Client: How does a nanobody grip a site made mostly of strands, where hydrophobic side chains lie among charges and backbone groups that need hydrogen-bond partners? My target is an FG-GAP repeat protein from Prevotellaceae.

Target sequence: MYRKRLLSFIPLILMGSTCHAQQFRLEKKTDSLYILVLTTDSTRDEWRLPYPVYRFCTGDVNGDGSTDAIVGVVKRTRFYKDMGHRLFIFKNKRGYVRPLWMGSKLGGILQDFRFTDGKVRSLEATADGKYVVAEYSWLSFGLSFERFLCKEVGRNKAIKIFNR

Starting nanobody: QVQLVETGGGLVQPGGSLRLSCTASGFTISDSPMYWVRQAPGKGLEWLSGINPFGGFKSYARSVKGRFTISRDNAKNTLYLQMNSLQPDDTAVYFCVKADHGGYEERPLLYWGQGTQVTVSS

Computed backbone of the complex, before any changes:
């Protein structure tokens, strides 16, 4: 019951009880420390991200009807010896933040991503100095490649397609 | 190189329990989705259970839900399948599977162990 004064005048049970109480948000503490915060009607939980963050979005990645957090971080990986862009996915599991996906590689060198139409769209550099825009869908416990929106193109063309 | 070695199979009476182990080398077991798959005599592959890279999410086939538990020990780089209330229909070769998501393939690349035999017989 969110609106006591509305209950005294109108018999409607819930107004304004939207997803605000069950949403992820990202709190910046420093340039290299963020806190992913999950707030529900009855809980508050946090996940520490001791990394620079280059992108944050939300969406239903694995198709279970719940909104997930998708966080782009900068960290060293065993696949990229220099600091590289990675993509982390977190779920709300009964009020607790739980990692769904943390740092498996994509096909190329991740530059940026979006979540649109139930898919992860990526901007990736390839070994030949070219770029691809790819889309990935969730399959079981990981992102699986679906298609190229473009491949073997220059950076500016790839960025235009990535942003469409 | 990726290697997966299953142990812990054997002969057990109906209603009994076994714990299968899968020791991984060539990768860190917490970096990949892992699965258990079985093949009964004369039948196709049955995917039984999966666990995500960090262990927070698990899946089970309807045929084993409530009886089997997937888990892992990152310090030992080992995946487990605890199997309880075993019945003759659970007789099969059990495989540990690593799934390699990413890349430009529509399906993950799979790495299989050699399998371990489980026989449930009175």
């Amino acid at each position: 019951m969110y609106r006591k004064r509305l209950l005294s005048f109108i018999p409607l049970i819930l107004m304004g009880s939207t997803c605000h109480a069950q949403q992820f948000r990202l709190e910046k503490k420093t340039d290299s420390l963020y806190i992913l915060v999950l707030t529900t009607d009855s809980t508050r939980d946090e996940w520490r991200l001791p990394y620079p963050v280059y992108r944050f979005c939300t969406g239903d990645v694995n198709g279970d009807g719940s909104t997930d957090a998708i966080v782009g971080v900068v960290k060293r990986t065993r696949f990229y010896k220099d600091m590289g862009h990675r993509l982390f996915i977190f779920k709300n599991k009964r009020g607790y933040v739980r990692p769904l996906w943390m740092g498996s590689k994509l096909g190329g060198i991740l530059q940026d991503f979006r979540f649109t139409d139930g898919k992860v769209r990526s901007l990736e550099a390839t070994a030949d100095g070219k770029y691809v825009v790819a889309e990935y869908s969730w399959l079981s416990f990981g992102l699986s490649f679906e298609r190229f929106l473009c491949k073997e193109v220059g950076r500016n063309k790839a960025i235009k397609i990535f942003n469409r | 190189q990726v290697q997966l070695v299953e142990t812990g199979g054997g002969l057990v009476q109906p209603g009994g329990s076994l714990r299968l182990s899968c020791t991984a080398s060539g990768f860190t077991i917490s970096d990949s989705p892992m699965y258990w798959v079985r093949q009964a005599p004369g039948k196709g592959l049955e995917w039984l259970s999966g666990i995500n890279p960090f262990g927070g999410f698990k899946s089970y086939a309807r045929s084993v839900k409530g009886r089997f538990t997937i888990s892992r020990d990152n310090a030992k780089n080992t995946l487990y399948l605890q199997m309880n209330s075993l019945q003759p229909d659970d007789t099969a070769v059990y495989f540990c599977v690593k799934a390699d998501h990413g890349g430009y393939e529509e399906r993950p690349l799979l790495y299989w162990g050699q399998g371990t035999q489980v026989t449930v017989s009175s």

Consultant: It has to cover the greasy surface while satisfying the polar groups. At the start, binder P33, Y35, N52 and S59 gather around target F141, CDR2 meets the stretch from target K91 to M102, and CDR3 reaches target E124 and F145. Numbering runs sequentially along each chain, without an antibody scheme. Every structure and binding verdict here is computed, not measured.

Client: Binder E105 and E106 only brush the target around F145. Is predicted binding lower or higher after E105R+E106L?

Consultant: Higher, so this variant becomes the reference. Binder R105 still only grazes target F145, while L106 rests against target F145 and E146. Either the added packing or the removal of negative charge near target E146 could help.

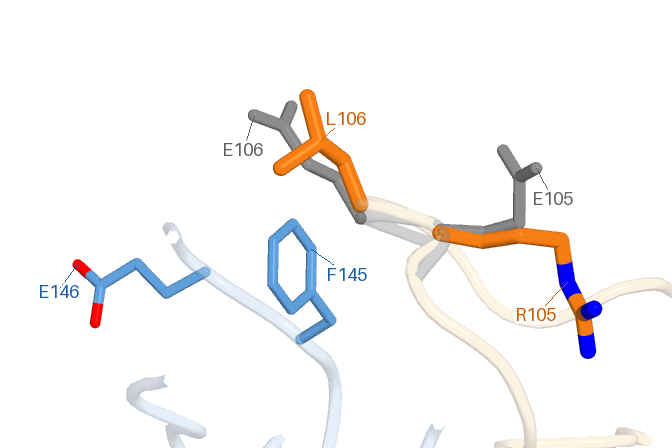
E105R+E106L beside target F145 and E146, with old side chains gray, new ones orange and target residues blue. Throughout, dashed lines are the polar contacts of just the one model drawn; the text goes by what most predictions agree on, which may be fewer bonds.

Client: Binder Y104 lies against target G107, E124, V132, F145 and F148, and hydrogen-bonds to E124 and the G108 backbone. Binder L106 meets target F145 and E146. Suppose Y104I+L106F is introduced. What happens?

Consultant: Binding would probably weaken greatly, and the binder can no longer be placed reliably. Isoleucine lacks tyrosine's ring and hydroxyl, a plausible cause, though the bulkier F106 may contribute.

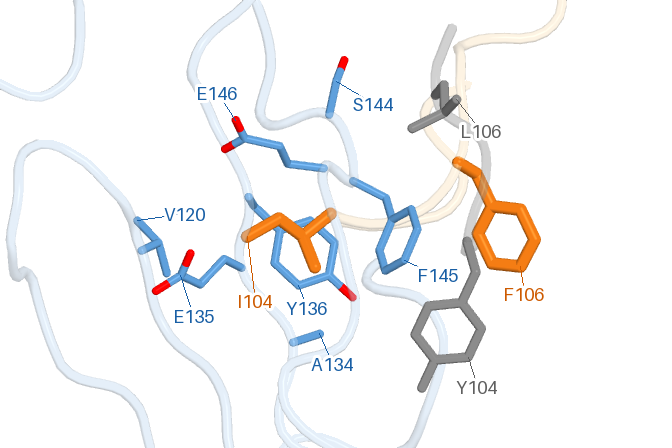
Y104I+L106F overlaid on the earlier pose, near target Y136, F145 and E146.

Client: What does Y104E alone do to affinity, replacing the same partner of target E124 and G108?

Consultant: It is predicted to reduce it sharply, again leaving no dependable pose. Glutamate would give up the aromatic packing and bring a negative charge beside target E124.

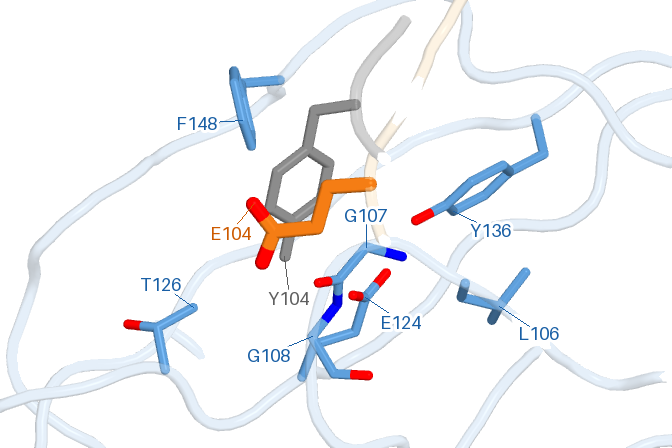
Y104E overlaid on the earlier pose, near target G108, E124 and F148.

Client: Binder G56 hydrogen-bonds through its backbone to target K93. Evaluate G56D against the reference.

Consultant: It probably outperforms the reference, and is carried forward. Binder D56 keeps that bond and settles against target R98 in a salt bridge, the likely source of the gain. Binder F54 also picks up contact with target W101.

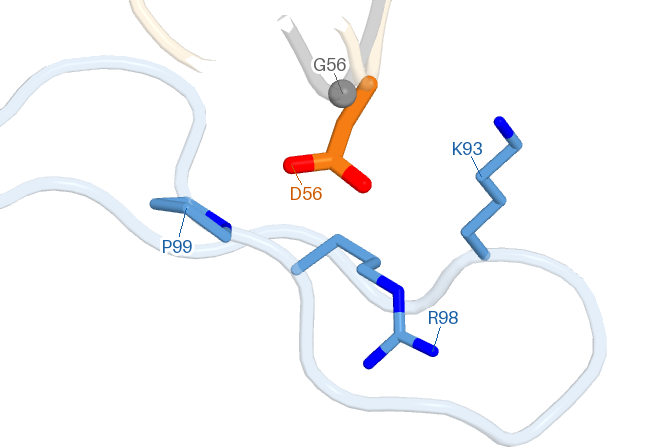
G56D with target K93, R98 and P99.

Client: Binder F57 lies across target K91, K93 and R98 through L100, while Y104 sits by target E124 and F145. Would F57Y+Y104W be a gain or a loss?

Consultant: A large predicted loss, with no trustworthy pose. Both side chains stay aromatic but grow, so one or both may fit too tightly.

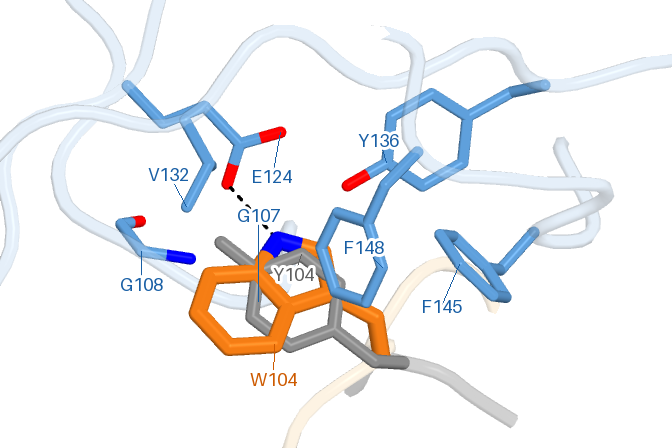
Y104W among target G108, E124, F145 and F148.

Client: Binder G50 grazes target F141, and R105 skims target S144 and F145. Is binding lower or higher after G50F+R105F?

Consultant: Far lower, by prediction, and no convincing complex emerges. A ring replacing glycine might crowd the binder residues around target F141, but its effect cannot be separated from the loss of arginine.

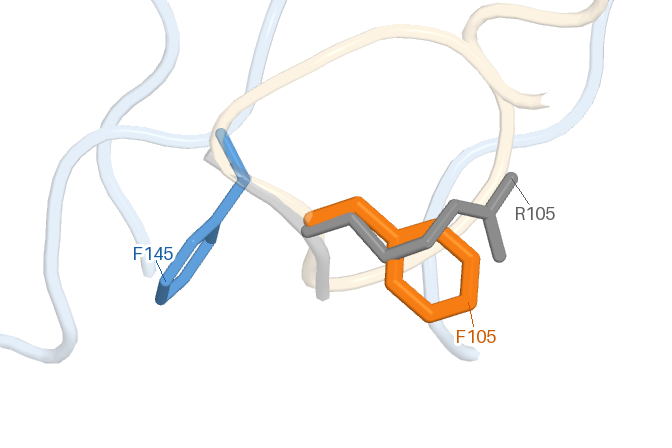
R105F beside target F145.

Client: Binder S59 rests against target F141. Suppose it is changed by S59Y. What happens to binding?

Consultant: It would probably weaken. Tyrosine still meets target F141, so the contacts do not explain the decline. A small side chain may simply fit better where several binder residues share one ring.

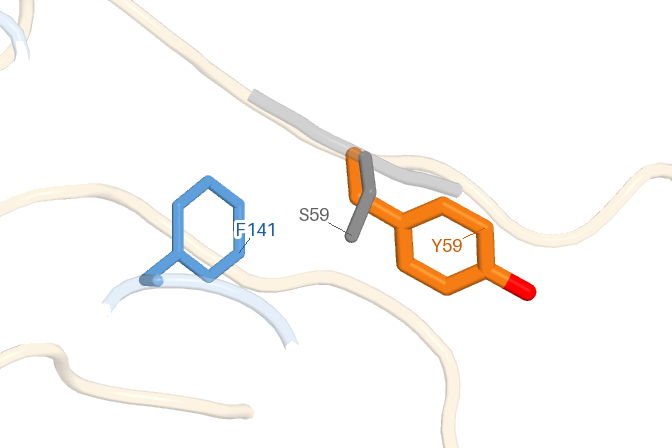
S59Y beside target F141.

Client: Binder T28 has no lasting target contact, and R105 only skims target S144 and F145. What does T28S+R105E do to affinity?

Consultant: It is expected to reduce it. Binder S28 remains unengaged and E105 grazes target F145, while binder G102 gains backbone hydrogen bonds to target G107 and L143. Those contacts offer no clear cause. Restoring an acid in the neighborhood of target E146 may be unfavorable, though T28S could share the blame.

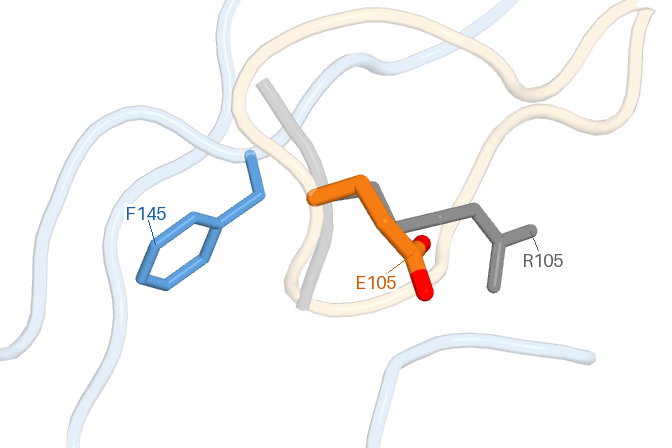
R105E beside target F145.

Client: Binder G103 lightly touches target K105, L106, G107, Y136 and F145. How does G103T compare with the reference?

Consultant: It probably underperforms. Threonine makes only glancing contacts, and although binder G102 gains backbone bonds to target G107 and L143, binder H101 loses its hydrogen bond to target S144. A branched residue may disturb a loop shape that glycine allows.

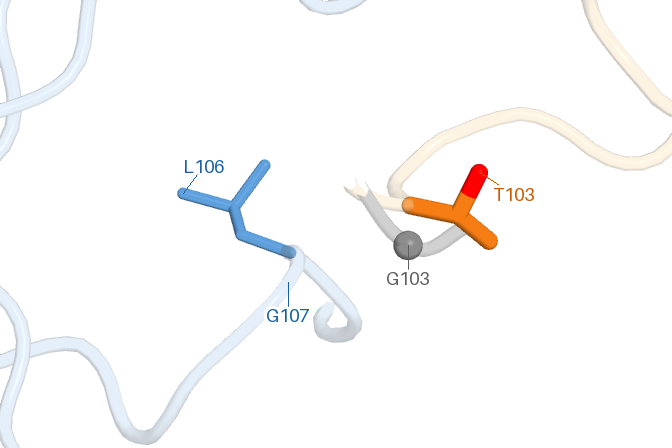
G103T with target L106 and G107.

Client: Binder Y104 bonds to target E124 and the G108 backbone. Would Y104W by itself be a gain or a loss?

Consultant: A large computed loss. Tryptophan packs broadly and hydrogen-bonds to target E124 and Y136, but the G108 bond disappears. Binder L106 also loses its packing against target E146, while binder Y35 gains a bond to the target F141 backbone. Tyrosine's exact geometry seems to matter more than added surface, and this edit could suffice to explain the F57Y+Y104W result.

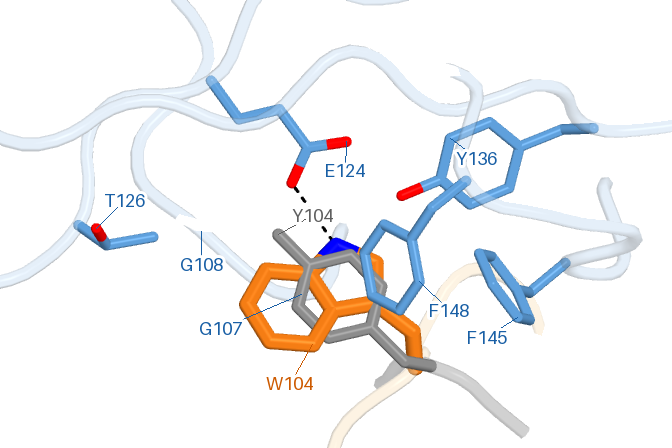
Y104W among target G108, E124, T126, Y136 and F145.

Client: Binder H101 contacts target G142 and hydrogen-bonds to S144, while binder R105 skims target S144 and F145. Is binding lower or higher after H101Y+R105G?

Consultant: Lower, as modelled. Binder Y101 spreads over target W101, L139 and F141 through L143, bonding to the L139 backbone instead of S144. Binder G102 gains backbone bonds to target G107 and L143, but binder N52 loses its bond to target L100. The larger ring may shift the binder, or the missing arginine may be the cost.

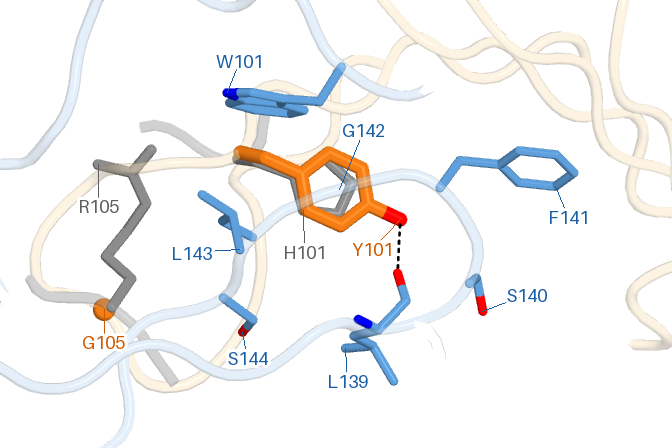
H101Y+R105G with target W101, L139, F141 and S144.

Client: Binder L106 leans on target F145 and E146. Suppose L106D is introduced. What happens to binding?

Consultant: Probably little change, so leucine stays. Aspartate only brushes target L139, S144 and F145, suggesting that the leucine's packing is worth little.

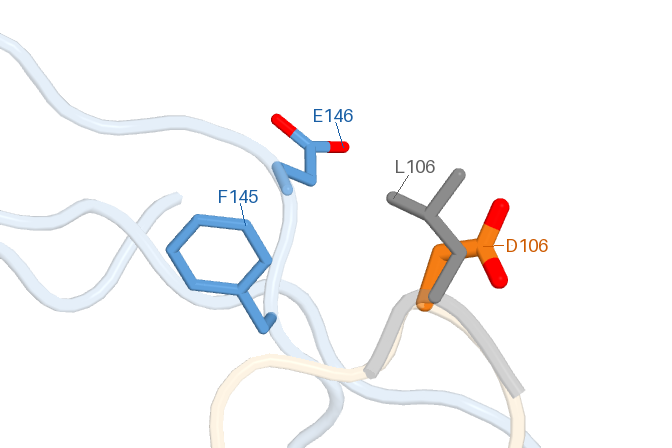
L106D beside target F145 and E146.

Client: And what does L106P, replacing that same contact with target F145 and E146, do to affinity?

Consultant: It leaves predicted affinity about the same, and the reference stands. Proline also just skims the surface. Such tolerance hints that E105R+E106L owes more to position 105, although no variant tests E105R alone.

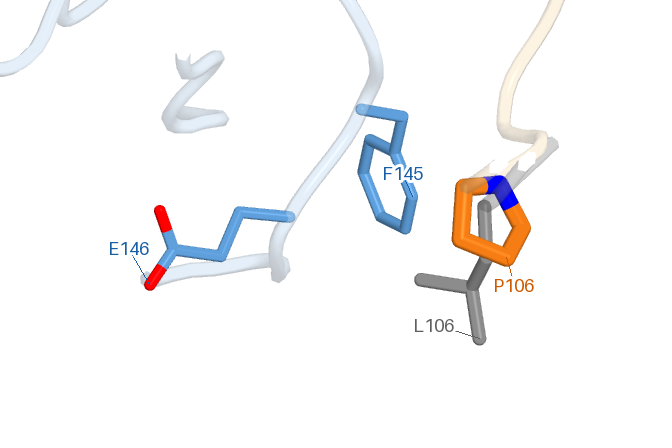
L106P beside target F145 and E146.

Client: Binder F54 covers target P99 through M102, and binder K58 grazes target F141. Evaluate F54P+K58T.

Consultant: It probably outperforms the reference, and both edits are kept. Binder P54 retains target P99 and M102, and T58 still only grazes target F141. Binder P53 now meets target W101, while binder T28 and D31 reach target R78 and S104, respectively. Proline may reshape CDR2 so that its neighbors seat better, or removing lysine may help near a basic patch. Neither edit can take sole credit.

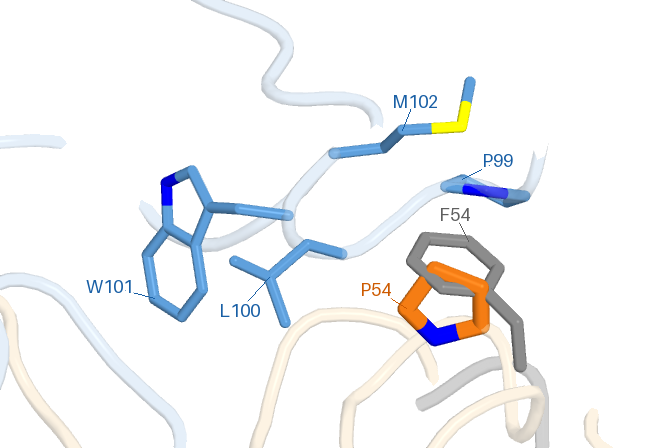
F54P with target P99, L100, W101 and M102.

Client: Binder F57 spans target K91, K93 and R98 through L100, and binder G103 brushes target L106, G107, Y136 and F145. Would F57L+G103W be a gain or a loss?

Consultant: A large predicted loss, without a reliable pose. Leucine offers less flat surface than phenylalanine, and tryptophan may overwhelm a position where even threonine is unfavorable. Either could be responsible.

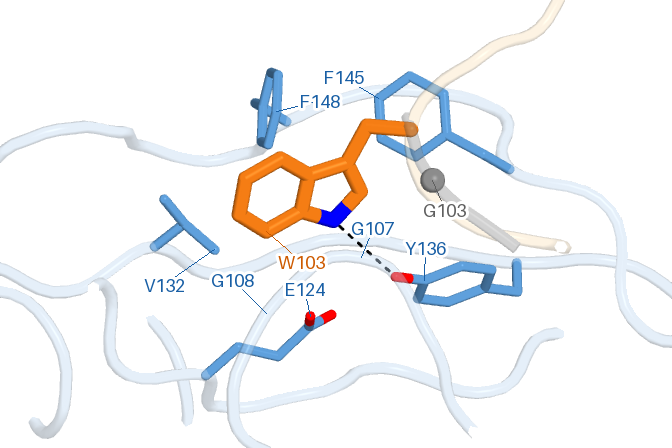
G103W among target G107, E124, Y136 and F145.

Client: Binder T58 hardly meets target F141, while Y104 keeps its packing and its bonds to target E124 and G108. Is binding lower or higher after T58A+Y104T?

Consultant: It is predicted to be much lower, and the binder's placement becomes uncertain. Threonine is probably too short to replace tyrosine's contacts. That fits the other edits at 104, though T58A is not tested separately.

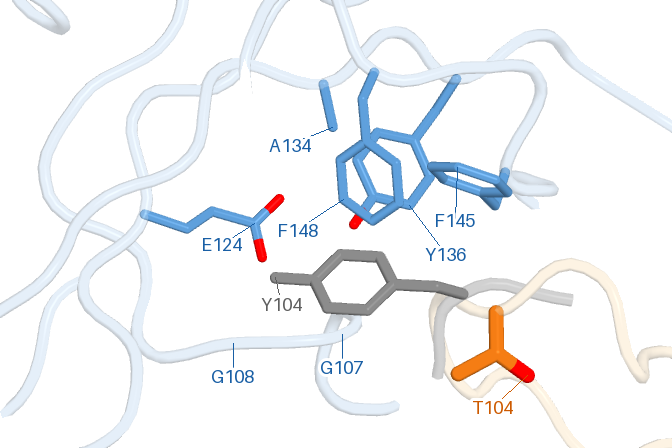
Y104T overlaid on the earlier pose, near target G108, E124 and F145.

Client: Which design ranks highest overall?

Consultant: The one carrying F54P+G56D+K58T+E105R+E106L. It is predicted to bind far better than the start, with a confidently modelled interface.

Its sequence: QVQLVETGGGLVQPGGSLRLSCTASGFTISDSPMYWVRQAPGKGLEWLSGINPPGDFTSYARSVKGRFTISRDNAKNTLYLQMNSLQPDDTAVYFCVKADHGGYRLRPLLYWGQGTQVTVSS

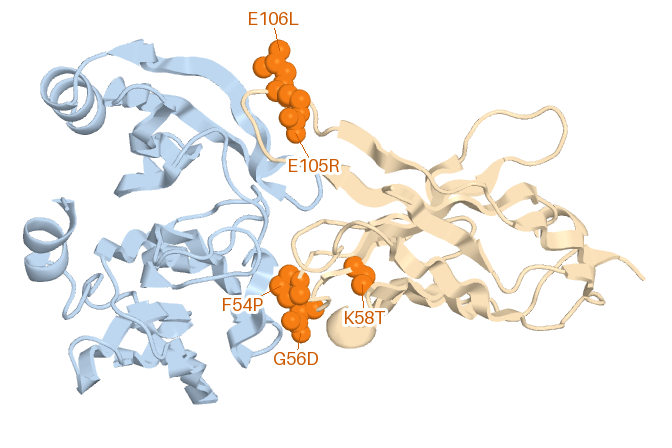
The whole final complex, with the target pale blue, the binder pale orange and side chains that differ from the start as orange spheres.

Client: What does this target want from a binder?

Consultant: The predictions most clearly favor tyrosine at binder 104, packed against target F145 and F148 and bonded to E124 and the G108 backbone. Every replacement tried fares far worse, including tryptophan. They also favor aspartate at binder 56, facing target R98, and the pairing of binder P54 with T58.

The best model keeps binder F57 across the target's basic patch, N52 bonded to the target backbone, H101 bonded to target S144, and P33 and Y35 against target F141, although none is tested alone. Arginine appears preferable to glutamate at binder 105, whereas 106 accepts leucine, aspartate or proline. The predictions discourage added bulk at binder S59 and G103, and possibly G50. Here they favor well-placed polar groups and matched charges over larger side chains.